Client: Which surface of the target does this nanobody cover?

The target is a PylC N-terminal domain-containing protein from Sphingobacteriaceae: MPYTLITAATGARAHQLKQAFGDDVLLGDYRELPAFMISSGKMVQLPNPASVSYAHQMLTFCLDNDVAAVFPLEDTEAALLSEAIQLFNEFNITLHLPDDL

The starting binder is: DVQLVESGGGLVQAGGSLRLSCAASGFTVSSNYMYWGRQAPGKGREWVSGINAGGSHRAYASSVKGRFTISRDNAKNTLYLQMNNLKPEDTALYYCAKLNWRRTSISIYWGQGTQVTVSS

Predicted complex (target, then binder):
Amino acid sequence: MPYTLITAATGARAHQLKQAFGDDVLLGDYRELPAFMISSGKMVQLPNPASVSYAHQMLTFCLDNDVAAVFPLEDTEAALLSEAIQLFNEFNITLHLPDDL
Amino acid sequence: DVQLVESGGGLVQAGGSLRLSCAASGFTVSSNYMYWGRQAPGKGREWVSGINAGGSHRAYASSVKGRFTISRDNAKNTLYLQMNNLKPEDTALYYCAKLNWRRTSISIYWGQGTQVTVSS
Repeated sequence: MPYTLITAATGARAHQLKQAFGDDVLLGDYRELPAFMISSGKMVQLPNPASVSYAHQMLTFCLDNDVAAVFPLEDTEAALLSEAIQLFNEFNITLHLPDDL
Repeated sequence: DVQLVESGGGLVQAGGSLRLSCAASGFTVSSNYMYWGRQAPGKGREWVSGINAGGSHRAYASSVKGRFTISRDNAKNTLYLQMNNLKPEDTALYYCAKLNWRRTSISIYWGQGTQVTVSS
């Protein structure tokens, strides 16, 4: 069952957005997550936008975790992934960018 | 301006089927995450089904999986919910919703809804 990935999971906006979805949501963050959140499966560790290979790392993460849609809530994530929209679309992964990006 | 108008609700006996429609204006349905929600009397809103902008991913609440199908008609700018094998617990006001999100804020546009009542 494909997932929707919502980033910036340490922030309130990710949890507000999650309310628009069912159980097929992955909450993740590139920032350090408490170990119990990861070990319990409540959140996932994401690639860091500072990486020179960030878009590729995110694509690989999506393929490995059956992710079909991404809401990149951090400005840096959204900007960098916006440059790779065609690549993600070729793998049937929809990047949901903010209206005002 | 964004407008969502739901239709197709009604009274149906258990085991029956209904098809809900959501006519959208002021935006393009296929460019947005769209979803159906429902609210039974005295209960909170429940997410039912969603479809991503690309159409490659469709998701369902566990309570309706296998019975409900979300779809859209891009030419008519319309979202649909096909509901089969209806049960009394499916009785609710059904509404479609558009997620409107910006870098600093999140809001939801939804219509007035269409009532579905399933008799036992």

Consultant: It covers the target helix bearing R13, L17 and A20, neighboring F21, strands bearing F71, T94 and H96, and the tail around D99 and D100. Numbering is sequential along each chain. All structures and binding outcomes here are predictions, untested by experiment.

Client: Does binding survive the binder swap N52E intact?

Consultant: Yes, and it is predicted to improve. In CDR2, asparagine hydrogen-bonds to target T94, whereas glutamate bonds to H96 and rests against it and A69. Its longer reach may explain the gain, despite binder Y33 and R102 losing contact with target F71 and R13, respectively. This becomes the running best, on which the next step builds.

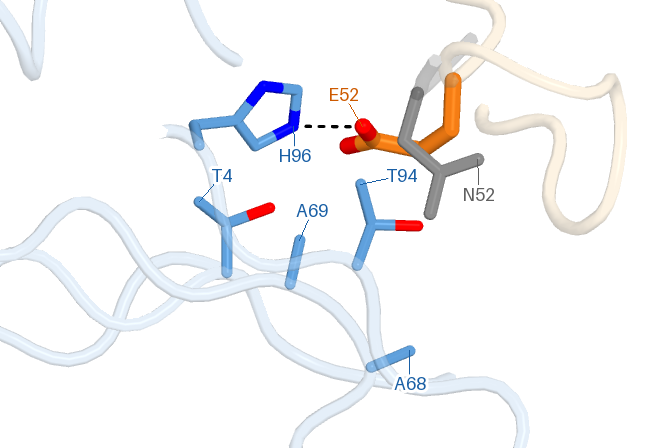
N52E near target A69, T94 and H96, with the old side chain gray, the new one orange and target residues blue. Each close-up shows one of several predicted models, with close polar atoms joined by dashes; the text counts only contacts that most of the models share.

Client: Real talk, is Y33W/W101M/R102K bad news for binding?

Consultant: Yes, predicted binding suffers badly. In the running best, binder Y33 bonds to target A20's backbone, W101 lies against target P72, L73, L97 and P98, and R102 touches target D100. The variant has no reliable placement, so I cannot single out a swap.

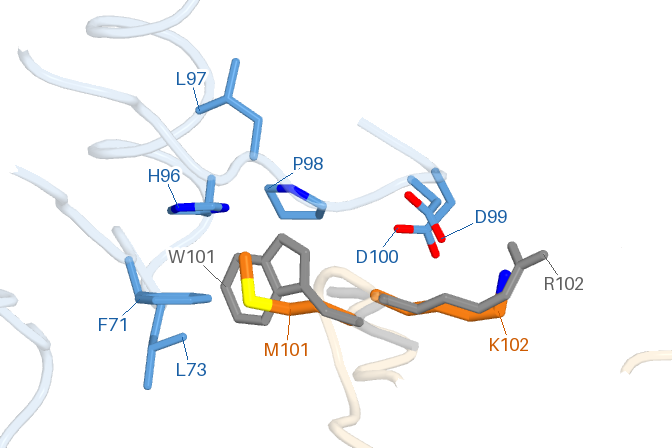
W101M/R102K near target L73, L97, P98 and D100.

Client: What's the effect of G54R/R103P on binding?

Consultant: Negative, and strongly so, with no dependable complex predicted. Binder G54 has no steady contact beforehand, while R103 touches target D75 and forms a salt bridge with D100. Proline removes that charge and constrains the backbone, though G54R may also contribute.

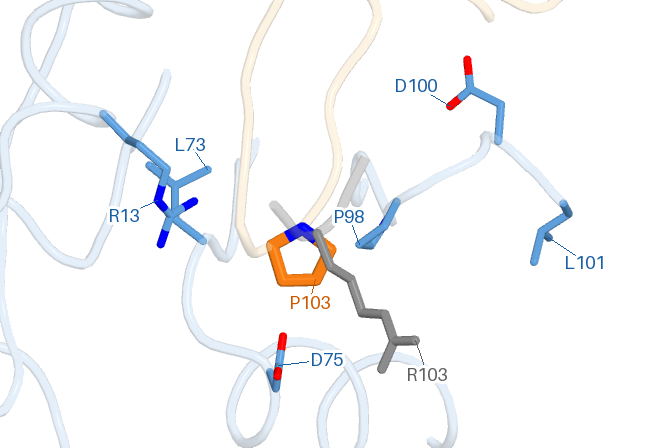
R103P near target R13, D75 and D100.

Client: Does binding survive Y33T/S56Y/N100I intact?

Consultant: No, it weakens sharply in the prediction, and the binder's position becomes uncertain. Binder S56 and N100 only graze the target, while Y33 leans on target F21. Losing that ring is a plausible but unproven cause.

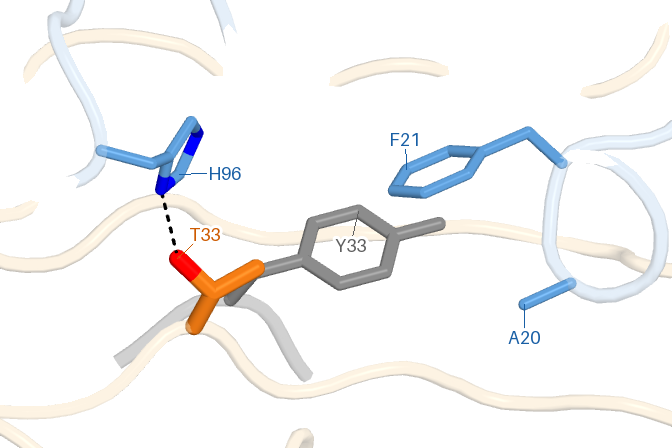
Y33T near target A20, F21 and H96.

Client: Is Y33F/Y35T/I108F bad news?

Consultant: Yes, expected binding falls steeply, leaving no trustworthy arrangement. Binder Y33, Y35 and, faintly, I108 all meet target A20 in the running best. Reshaping them together may spoil the fit around that helix.

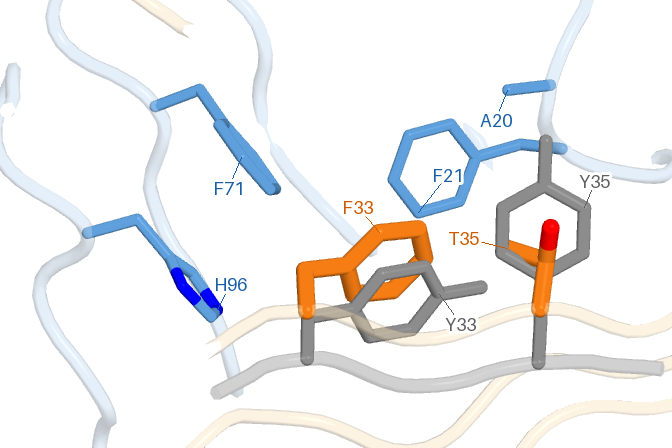
Y33F/Y35T near target A20 and F21.

Client: What does L99G/W101V/T104L do to binding?

Consultant: Negative, by a wide predicted margin, without a credible bound structure. Binder L99 covers target L17 and F71, W101 covers the adjoining patch, and T104 only brushes target R13. Shrinking the first two probably strips away hydrophobic packing. N52E alone remains the running best.

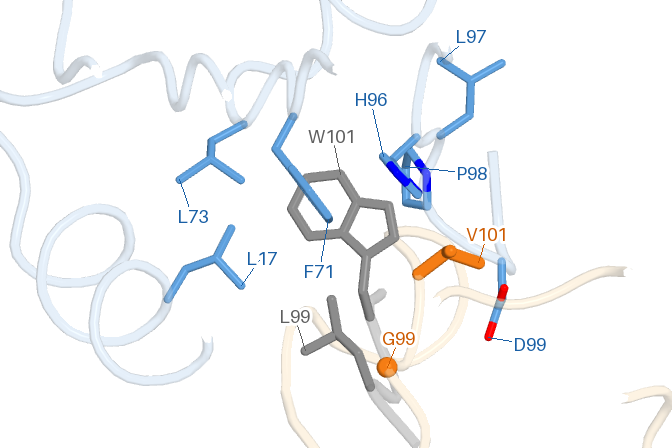
L99G/W101V laid onto the earlier design's pose, near target L17, F71 and L73.

Client: Does binding survive N100S/S105Y/I108V?

Consultant: Yes, and modelled binding improves. Binder S100 hydrogen-bonds to target D99, which asparagine only skims. Y105 comes just within reach of target R13, and V108 gives up a faint touch on A20. Binder L99 also gains target F21, though some contacts elsewhere lapse. The new bond may help, but the swaps share the credit, and all carry forward.

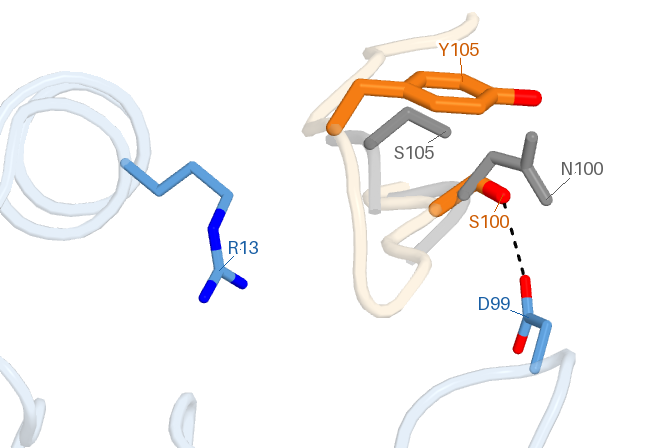
N100S/S105Y near target R13 and D99.

Client: Real talk, is A53F/R102G bad news?

Consultant: No, good news: predicted binding rises. Binder F53 lays its ring against target T94 and H96, which alanine hardly reaches. G102 trades arginine's contact with target D100 for a backbone bond to R13, and binder Y105 gains a bond to target D99. Fuller packing or a more flexible CDR3 could be responsible. Both swaps join the running best.

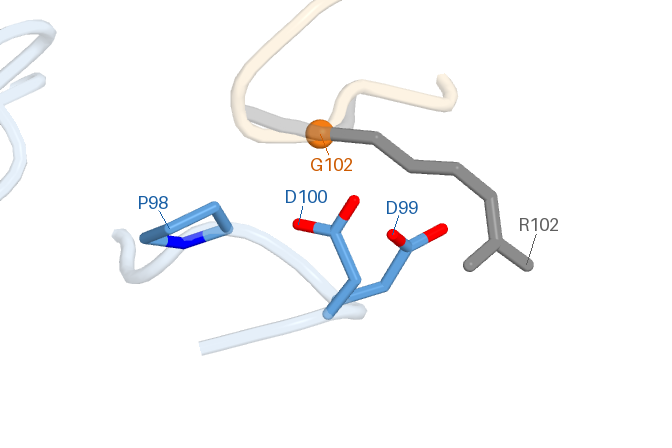
R102G near target P98, D99 and D100.

Client: What's the effect of R103P alone?

Consultant: Negative, with a large computed loss. Proline keeps the backbone bond to target R13 and still touches D100, but loses the salt bridges to D75 and D100 and the hydrogen bonds to D100. This step isolates the swap, suggesting that this acidic patch favors arginine, although proline's rigidity may hurt too.

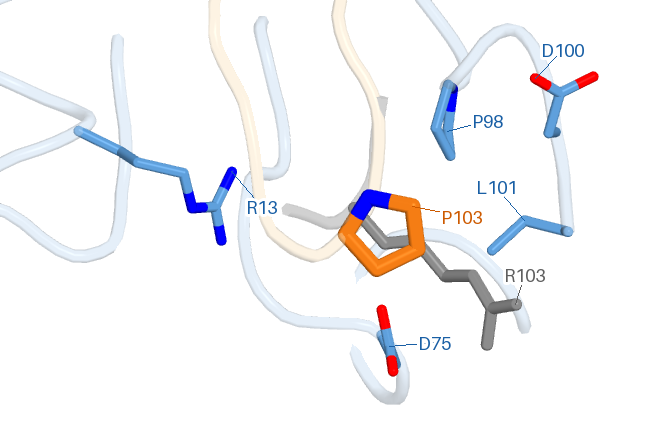
R103P near target R13, D75, P98 and D100.

Client: Does binding come through F53H/W101F/R103N intact?

Consultant: No, it is predicted to weaken greatly. Binder H53 loses target H96, F101 keeps most of tryptophan's contacts but loses target P72, and N103 keeps backbone bonds without the salt bridges. Lost charge would fit the previous step, but any of these swaps could contribute.

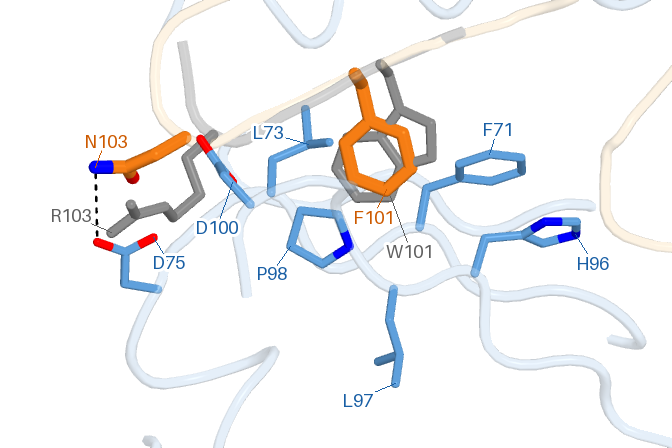
W101F/R103N near target F71, D75, P98 and D100.

Client: Is Y33W/F53V/T104L bad news for binding?

Consultant: Yes, modelled binding suffers heavily. Binder W33 keeps the bond to target A20's backbone but no longer packs against that residue. V53 loses the ring's packing on target T94 and H96, and L104 makes only glancing contacts. Thinner packing may be the cause. The running best stays unchanged.

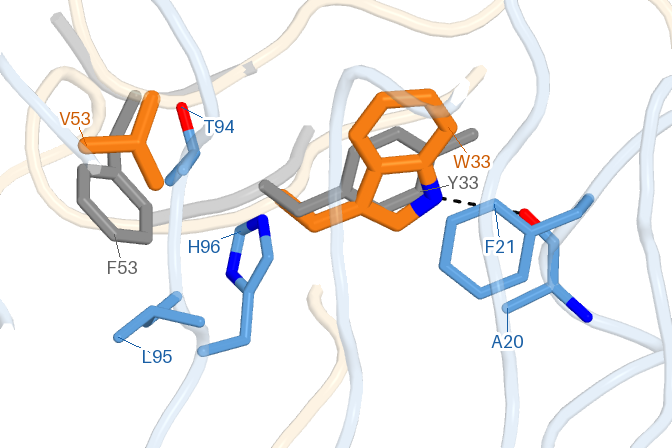
Y33W/F53V near target A20, F21, T94 and H96.

Client: And the effect of S56D/I106V/S107D?

Consultant: Positive, by prediction. Binder D56 gains a backbone bond to target N92, V106 keeps isoleucine's contacts with target R13, Q16 and L17, and position 107 still has no steady partner. Binder E52 and G54 now engage target T94, and Y33 reaches target H96, while W101 loses target P72. CDR2 may be seating more closely. All three swaps carry forward.

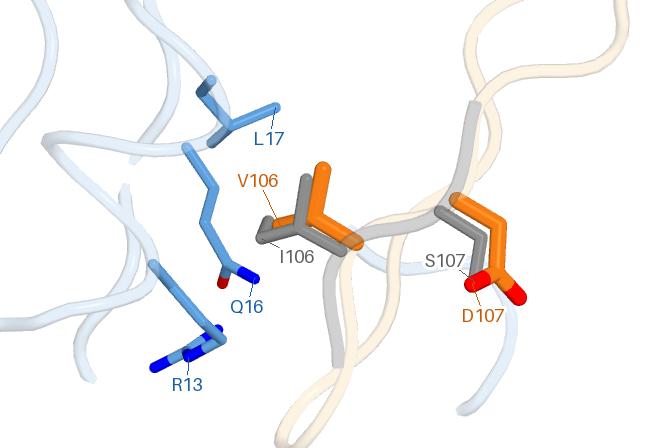
I106V/S107D near target R13, Q16 and L17.

Client: Does binding survive Y35R intact?

Consultant: No, it drops sharply in the prediction, and no convincing placement emerges. Binder Y35 rests on target A20. That small nonpolar side chain offers nothing to balance a charge, which probably makes arginine a poor neighbor.

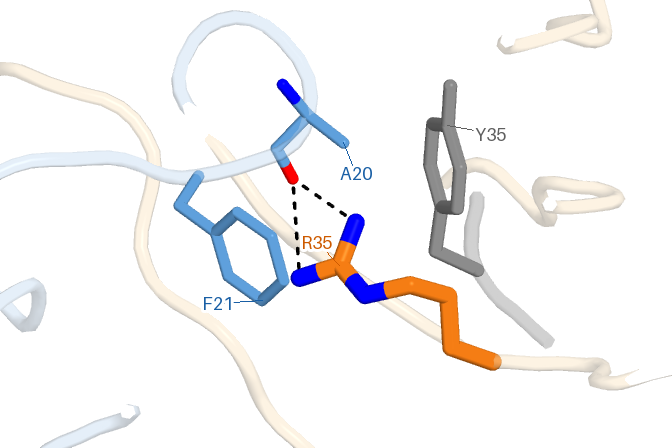
Y35R near target A20 and F21.

Client: Real talk, is L99D bad news?

Consultant: Yes, expected binding suffers severely, and the binder cannot be placed reliably. Its leucine nestles among target L17, A20, F21 and F71. Aspartate would likely pay heavily to shed its water in such an oily site.

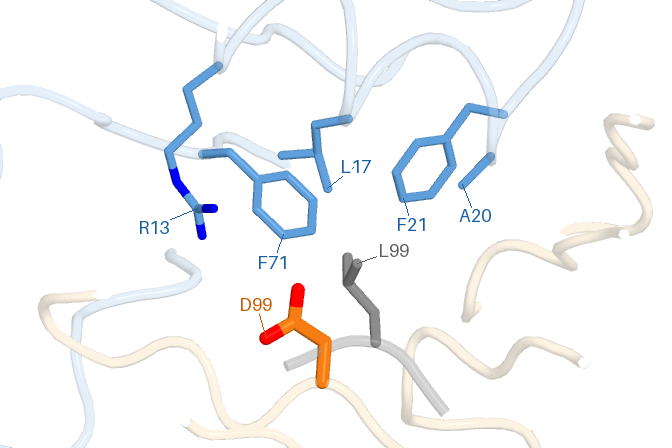
L99D near target L17, A20, F21 and F71.

Client: What's the effect of G102K?

Consultant: Negative, and the predicted drop is large. Lysine touches target D100, as arginine does earlier, but the backbone bond to R13 disappears. Binder E52 and G55 also lose target T94, and K65 loses target M1. Glycine's flexibility seems more useful here than a positive charge, although the starting arginine can also make that backbone bond.

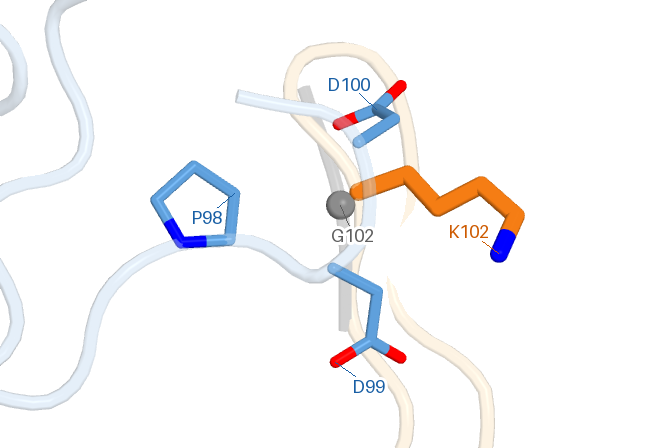
G102K near target P98, D99 and D100.

Client: Does binding survive E52R/L99I/W101P?

Consultant: No, computed binding weakens greatly, with no clear bound arrangement. The swaps reverse the charge beside target H96, alter the branching against L17 and F71, and remove the ring covering L73, L97 and P98. Proline may also disturb the backbone pairing with target D99. Their effects cannot be separated.

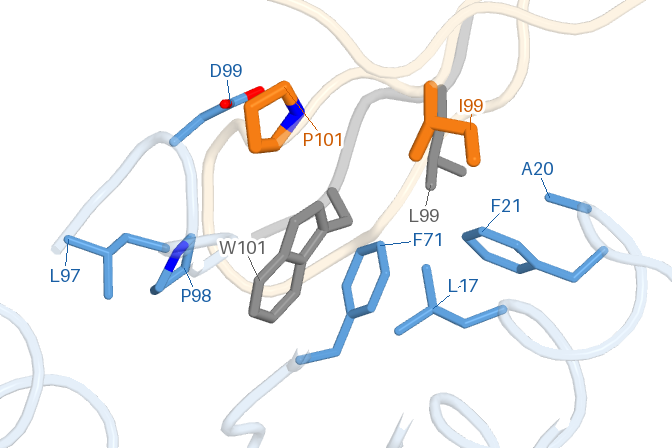
L99I/W101P laid onto the earlier design's pose, near target L17, F71, P98 and D99.

Client: Which design is best overall?

Consultant: The one carrying N52E/A53F/S56D/N100S/R102G/S105Y/I106V/S107D/I108V. It is predicted to bind far better than the start, with a confidently modelled interface.

Its sequence is: DVQLVESGGGLVQAGGSLRLSCAASGFTVSSNYMYWGRQAPGKGREWVSGIEFGGDHRAYASSVKGRFTISRDNAKNTLYLQMNNLKPEDTALYYCAKLSWGRTYVDVYWGQGTQVTVSS

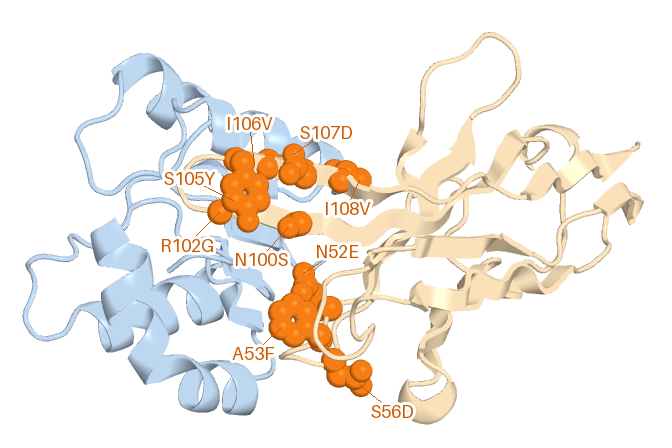
The whole final complex, with the target pale blue, the binder pale orange and side chains that differ from the start as orange spheres.

Client: What does this target want from a binder?

Consultant: The predictions favor a hydrophobic center: binder L99 against target L17, F21 and F71, W101 spanning target F71 and the tail, and tyrosines 33 and 35 with W47 around target A20.

Around that center, they favor binder R103 beside target D75 and D100, a flexible glycine at 102, and hydrogen-bond donors at 100 and 105 facing target D99. In CDR2, they favor glutamate at 52 and phenylalanine at 53 against target T94 and H96. Single swaps support the choices at binder positions 35, 52, 99, 102 and 103; the rest rely on grouped swaps or contacts alone.

They argue against charge at binder 35 or 99, lysine at 102, proline at 103 and, less certainly, replacing the rings at 33, 53 and 101.